Scientist: The target is a universal stress protein from Betaproteobacteria: MYKRILVAIDDSFMTQRVLAEAASLAKAHGAALCIAHAIDETILARSNVESLAPTPIGEVESQLRTAARAFLEKAAATARAAGIEPELKVVDSEKKHVSDILADTAEAWKADLLILGTHGRRGLERYFVGSVAERVVRRASCSILLVRGE

The starting minibinder is: ETPFRQMVATIVKVFGKRVQAVELFPPRENGEVKAVIAKFKDKNGDVVLTLIAKPEYDPGIKDETIRLNR

Structure prediction before any mutation:
Amino acid sequence: MYKRILVAIDDSFMTQRVLAEAASLAKAHGAALCIAHAIDETILARSNVESLAPTPIGEVESQLRTAARAFLEKAAATARAAGIEPELKVVDSEKKHVSDILADTAEAWKADLLILGTHGRRGLERYFVGSVAERVVRRASCSILLVRGE
Amino acid sequence: ETPFRQMVATIVKVFGKRVQAVELFPPRENGEVKAVIAKFKDKNGDVVLTLIAKPEYDPGIKDETIRLNR
Repeated sequence: MYKRILVAIDDSFMTQRVLAEAASLAKAHGAALCIAHAIDETILARSNVESLAPTPIGEVESQLRTAARAFLEKAAATARAAGIEPELKVVDSEKKHVSDILADTAEAWKADLLILGTHGRRGLERYFVGSVAERVVRRASCSILLVRGE
Repeated sequence: ETPFRQMVATIVKVFGKRVQAVELFPPRENGEVKAVIAKFKDKNGDVVLTLIAKPEYDPGIKDETIRLNR
């Protein structure tokens, strides 16, 4: 029986669906649940180049981490409604591909199941596209549950 | 029962009547990855769940051919 379930979410509509499924399954298994959100630091670099605002890079990073934590706390409400108390984790990109970060995070947390959403033909594309999912499947050391909306 | 079989059973139990199909694929010729696709409907459309168990990482999966609802 899977005992430690990690769910990776982003800021898309599909994420709410993935989270609901992950919480239901974790509850049914009596498993520990961790909700993770990865920050892409390359977006920070592009935002600073495209913005005329003179915000120091360290302050922008702090704001992104604060927003990510707030996002994860809203996601935790979904898990609590399903009757499970999750761990919450903000994960930095550290100049790695998001698929590597997710696989490494799952390994470090000792997950035995990694849940992630992928977008179908009609979904909004974020960083959980099919190529990311395929790379996660190859890289991860645990079982994977893919949640796809059609 | 392997963790893979337990999760497939849990998916069916949790989602109940909304489960339209459970498909088991034979192991790839390399024997590396097994997948189950479960389809169900909710109010926002169809959802497809694909469970991928890796023989080297899932306890007991190497010793079993997994069939559900055959």

Colleague: All structures and outcomes here are computed predictions, with no binding measurements behind them.

Scientist: Does K39A damage binding to the target?

Colleague: It does; predicted binding suffers badly. The binder's Lys39, in strand 2, has no lasting contact with the target, yet with alanine there the binder cannot be placed reliably. The contacts don't explain this loss.

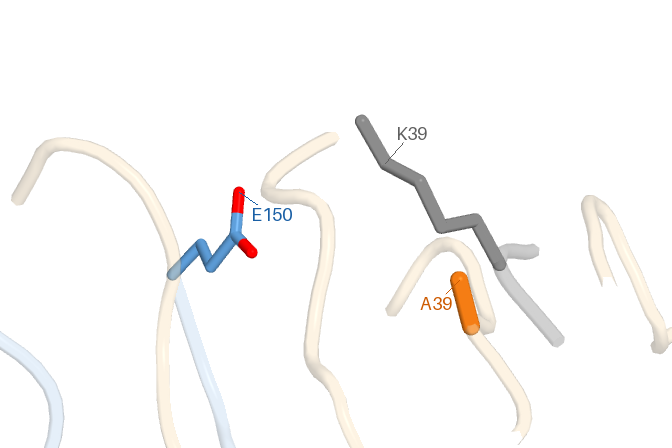
K39A is overlaid on the parent's pose near target Glu150, with the old side chain gray, the new one orange and the target residue blue. Here and below, any dashes link polar atoms that lie close in one sampled model; only those that persist from model to model count as bonds in the text.

Scientist: Does the F15R, V47E, L49V mutant outperform the parent sequence?

Colleague: No, it is predicted to underperform by a wide margin. In the parent, Phe15 in helix 1 rests against target Glu21 and Leu25, Val47 in a loop grazes target Arg17 and Arg148, and Leu49 in strand 3 meets target Val147. The mutant has no dependable bound arrangement, and no single substitution can be blamed.

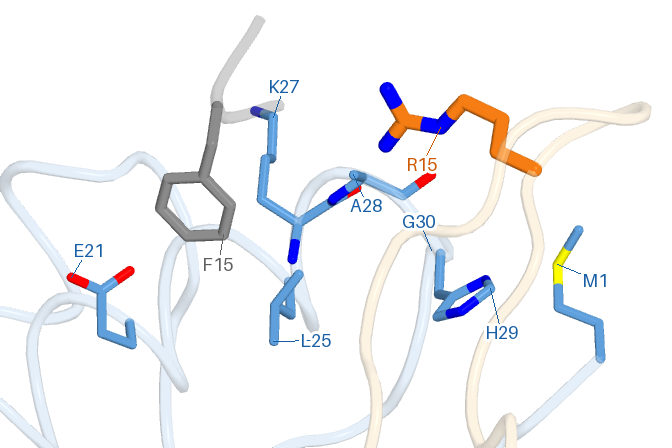
F15R is overlaid on the parent's pose, with target residues including Glu21, Leu25 and His29.

Scientist: Is it true that combining P3M, L51M and I52L gives poorer binding?

Colleague: Yes, far poorer in the prediction. The parent's Pro3, in helix 1, lies against target Tyr2. In strand 3, Leu51 contacts target Leu145, while Ile52 covers target Val137 and Leu146 and makes a backbone hydrogen bond with target Ile144. The replacements are all nonpolar, yet no convincing complex forms, so shape may matter at one or more of these sites.

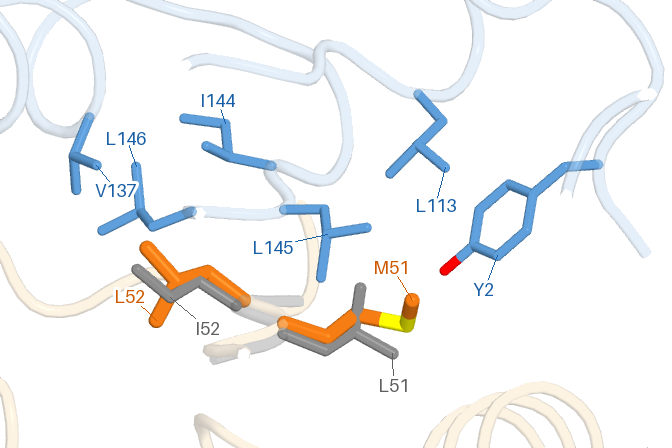
I52L and L51M are shown with target residues including Val137, Ile144, Leu145 and Leu146.

Scientist: Should I prioritize the M7F, I52L, D58Q mutant?

Colleague: No, deprioritize it; expected binding falls steeply, with no clear docking position. The parent's Met7, in helix 1, nestles among target Tyr2, Leu25 and His29, where a rigid ring might fit less easily. Its loop residue Asp58 has no regular partner. Both mutants containing I52L fare poorly, which casts suspicion on that substitution without isolating it.

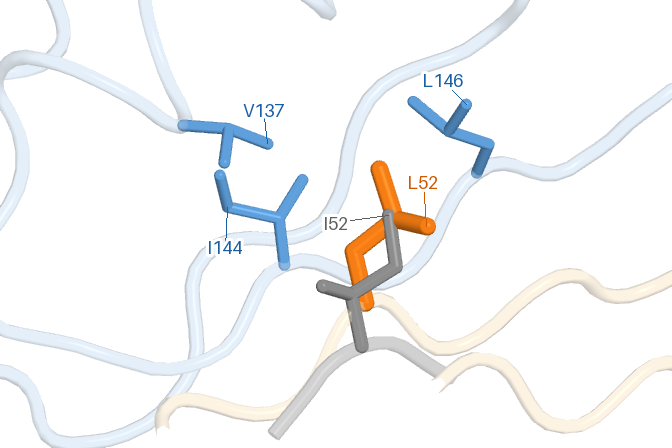
I52L is shown with target Val137, Ile144 and Leu146.

Scientist: Assess whether F40M, N44W and V48L together damage binding.

Colleague: They don't; modelled binding is about the same. Binder position 40, in strand 2, skims target Glu21 either way. Trp44 reaches from a loop to target Gln16 and Arg17, where asparagine had no steady contact. Leu48, in strand 3, keeps the backbone bond to target Arg148 and adds packing against it.

The binder also shifts: its Val14 meets target Leu25 and Ala28, and its Arg18 pairs with target Glu21, but its Pro3 and Gln6 let go of target Tyr2 and Met1. Gains and losses may cancel, and the parent sequence stays.

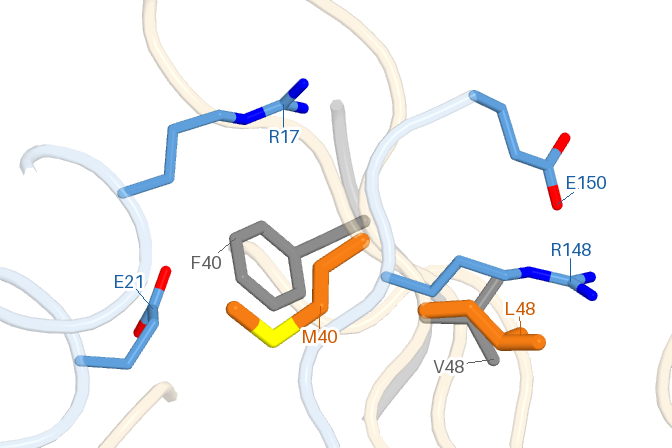
V48L and F40M are shown with target Arg17, Glu21, Arg148 and Glu150.

Scientist: Does T50W outperform the parent sequence?

Colleague: No, it is predicted to do far worse. The binder's Thr50, in strand 3, pairs backbone to backbone with target Leu146. Tryptophan could make that bond in principle, but no trustworthy complex emerges, suggesting that the side chain matters too.

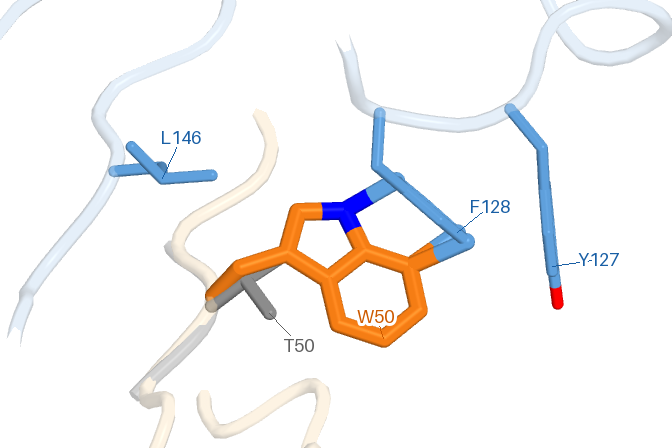
T50W is shown with target Tyr127, Phe128 and Leu146.

Scientist: Is it true that A53K binds more poorly than the parent sequence?

Colleague: No, computed binding is comparable. Alanine and lysine at this binder loop position both just brush target Ser143, so the added charge apparently finds no partner. The substitution isn't carried forward.

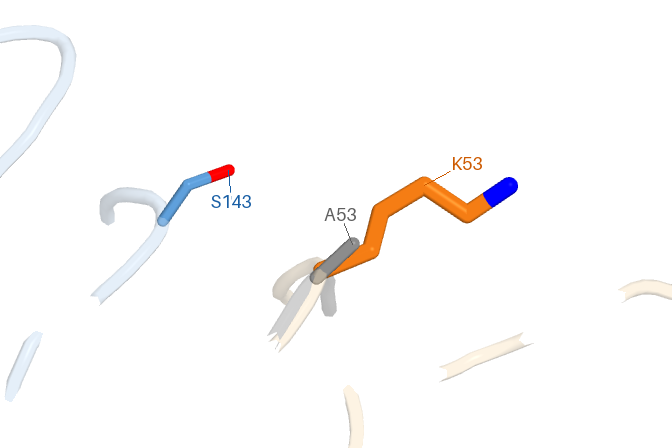
A53K is shown beside target Ser143.

Scientist: Should I prioritize T50A when choosing which binders to make?

Colleague: No; predicted binding falls sharply. The binder, previously paired with target Leu146 here, no longer settles into a definite position. Since both a larger and a smaller residue fare badly, crowding alone is an unlikely explanation. Threonine's branching close to the backbone may help hold the strand in shape for pairing.

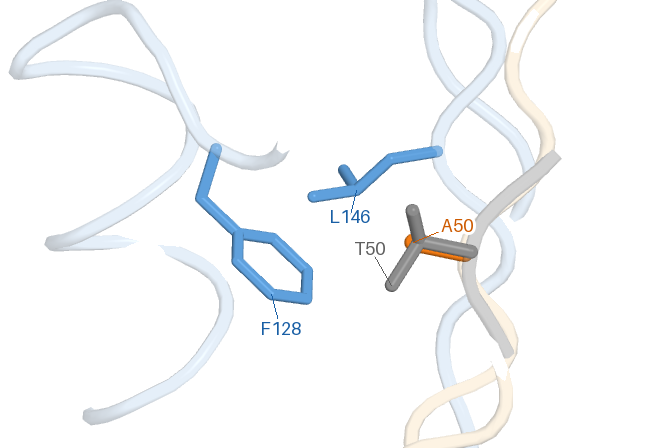
T50A is shown with target Phe128 and Leu146.

Scientist: Assess whether F15D, L51F and D58P together damage binding.

Colleague: They do; modelled binding suffers greatly, and the binder's placement becomes uncertain. Its Asp15 would put a negative charge near target Glu21, its Phe51 could crowd target Leu145, and its Pro58 restricts a loop. Any of these might contribute.

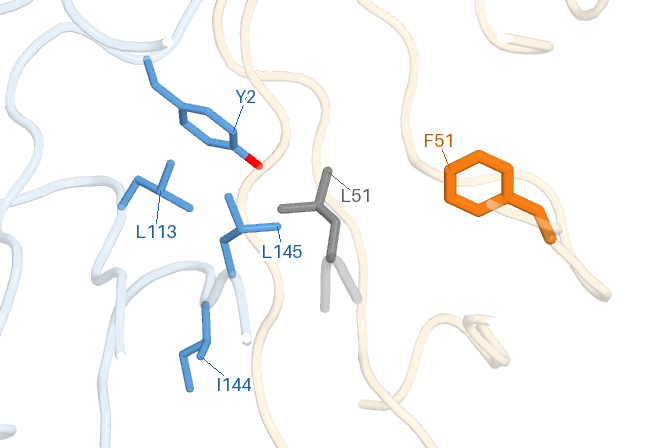
L51F is overlaid on the parent's pose with target Tyr2, Leu113, Ile144 and Leu145.

Scientist: Does I52H outperform the parent sequence?

Colleague: No, it underperforms severely in the prediction, with no credible bound structure. The binder's Ile52 sits against target Val137 and Leu146, and a polar ring is probably a poor match for that hydrophobic patch.

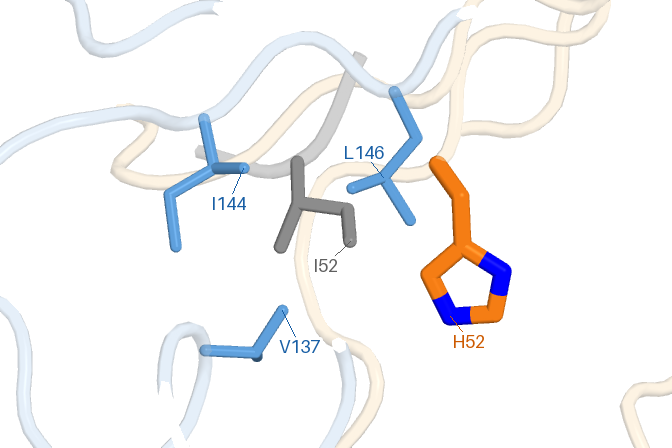
I52H is overlaid on the parent's pose with target Val137, Ile144 and Leu146.

Scientist: Is it true that the V14T, F15K, A53L mutant binds more poorly?

Colleague: No, it is predicted to bind much more strongly, and it becomes the parent sequence. Where the binder's Phe15 leaned on target Glu21 and Leu25, Lys15 lies along Glu21 and forms a salt bridge with it. Thr14, also in helix 1, grazes target Ser24 as valine did, and Leu53 only skims target Tyr2 and Ser143.

Elsewhere, binder Glu32 gains a salt bridge with target Arg138, while binder Leu49 and Thr50 gain packing against target Glu21 and Leu146, respectively. Lysine's charge pairing is a plausible cause, though this mutant alone can't separate the substitutions.

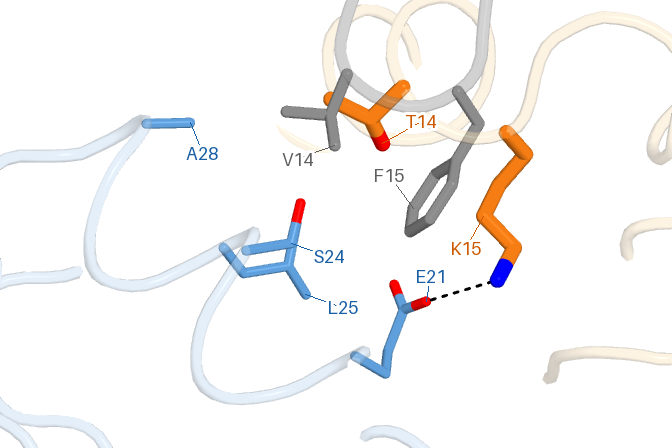
F15K and V14T are shown with target Glu21, Ser24, Leu25 and Ala28.

Scientist: Should I prioritize adding I37V, L53Y and E56V?

Colleague: No, deprioritize them; expected binding drops a long way. In strand 2, Val37 loses the contact that isoleucine made with target Tyr127. Tyr53 gives up leucine's light contacts, and loop position 56 has no stable partner before or after. The binder shifts, and its Val47 loses a backbone hydrogen bond to target Arg148. Which substitution is responsible remains open.

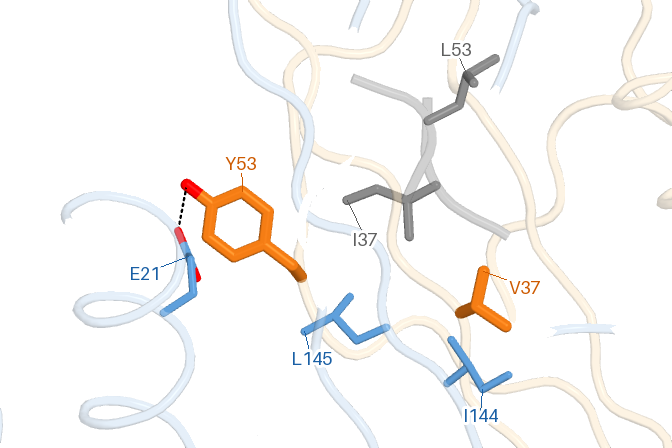
L53Y and I37V are shown with target Glu21, Ile144 and Leu145, with the parent overlaid on the mutant's pose.

Scientist: Does V47R damage binding?

Colleague: It does; predicted binding suffers heavily, leaving no well-defined complex. The parent's Val47 makes that backbone hydrogen bond to target Arg148. A long, positive side chain may be repelled by this arginine or disturb the binder's loop.

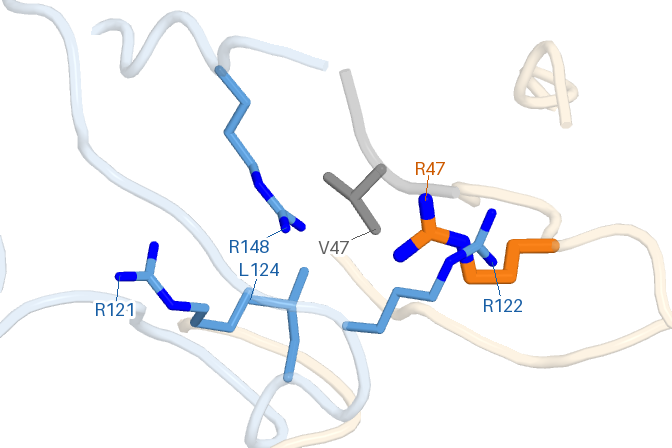
V47R is overlaid on the parent's pose with target Arg121, Arg122, Leu124 and Arg148.

Scientist: Does K15F outperform the parent sequence?

Colleague: No, its computed binding is far weaker. Phenylalanine still touches target Glu21 but cannot form the salt bridge. The binder moves, and its Met7 comes away from target Leu25 and His29. Because binder Thr14 and Leu53 remain, this isolates Lys15 as important in this parent, probably through its charge pairing. Arginine is also positive, but it came with other substitutions, so its own effect is unknown.

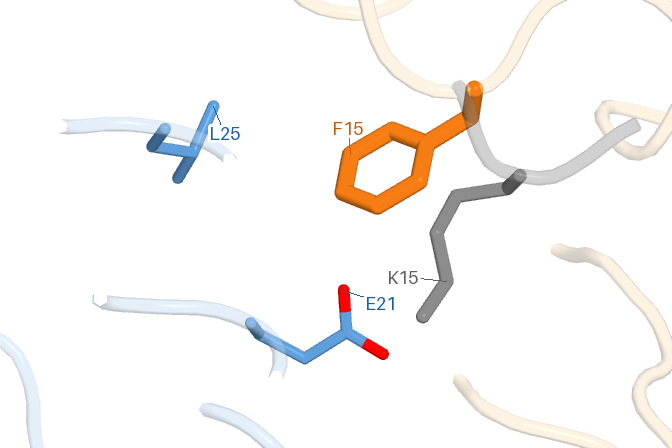
K15F is shown with target Glu21 and Leu25.

Scientist: Is it true that L49A binds more poorly than the parent sequence?

Colleague: No, it is predicted to bind more strongly, and it becomes the parent sequence. The binder's Leu49 pressed against target Glu21, Leu145 and Val147, whereas alanine only brushes target Leu145 and Leu146. Binder Val47 also loses its bond to target Arg148. In exchange, binder Thr10 gains a hydrogen bond to target His29, and binder Ile11 settles against target Leu25 and Leu145. Less bulk on the strand may let helix 1 sit more snugly.

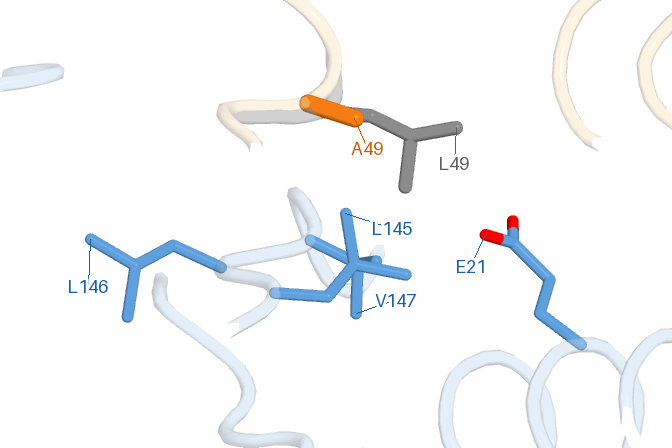
L49A is shown with target Glu21, Leu145, Leu146 and Val147.

Scientist: Should I prioritize the P3K, K15M, E32H mutant?

Colleague: No; expected binding falls, so the parent stays. Lys3 hardly reaches target Met1, which proline rested against, and Met15 keeps contact with target Glu21 but loses the salt bridge. Loop residue His32 meets target Phe128, whereas Glu32 has no steady partner in this parent.

Binder Thr14 gains a hydrogen bond to target Glu21, and binder Val47 and Ile52 gain packing against target Gly123 and Leu146, but binder Thr10 loses its bond to target His29. The decline fits a role for the salt bridge without singling it out.

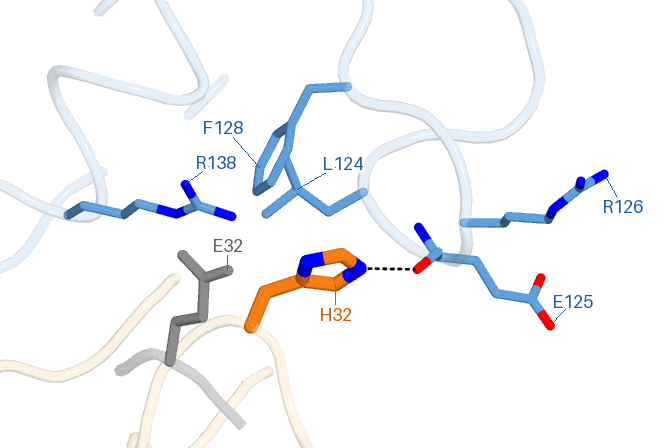
E32H is shown with target residues including Phe128 and Arg138.

Scientist: Which design ranks highest overall?

Colleague: The one carrying V14T, F15K, L49A and A53L, which has a confidently modelled interface and is predicted to bind far better than the start: ETPFRQMVATIVKTKGKRVQAVELFPPRENGEVKAVIAKFKDKNGDVVATLILKPEYDPGIKDETIRLNR

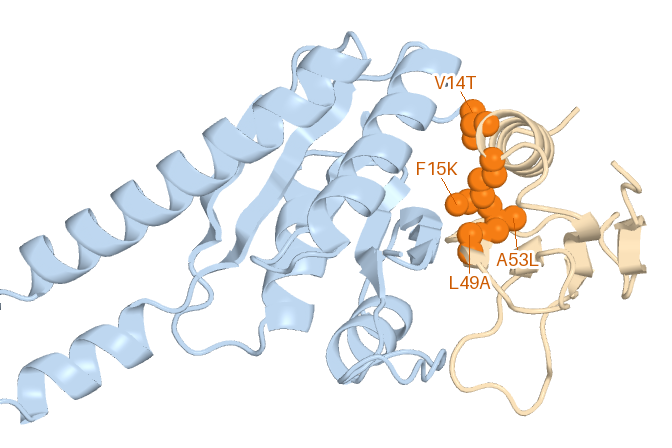
The whole final complex is shown with the target pale blue, the binder pale orange and side chains that differ from the start as orange spheres.

Scientist: What does this target want from a binder?

Colleague: The predictions favor a paired strand with a helix alongside. Binder Val48, Thr50 and Ile52 make backbone bonds with target Arg148, Leu146 and Ile144, and binder Lys54 bonds to the backbone of target Val137 and Ala140. Threonine is favored at 50, with hydrophobic Leu51 and Ile52 against target Leu145 and Val137, and a small alanine at 49.

On the helix, they favor nonpolar Met7 and Ile11 around target Leu25, a Thr10 hydrogen bond to target His29, and especially Lys15 opposite target Glu21.

They argue against alanine at binder position 39, arginine at 47, tryptophan or alanine at 50, histidine at 52, and phenylalanine in place of Lys15. The other substitutions in lower-ranked mutants appear only in combination, so their individual costs remain uncertain.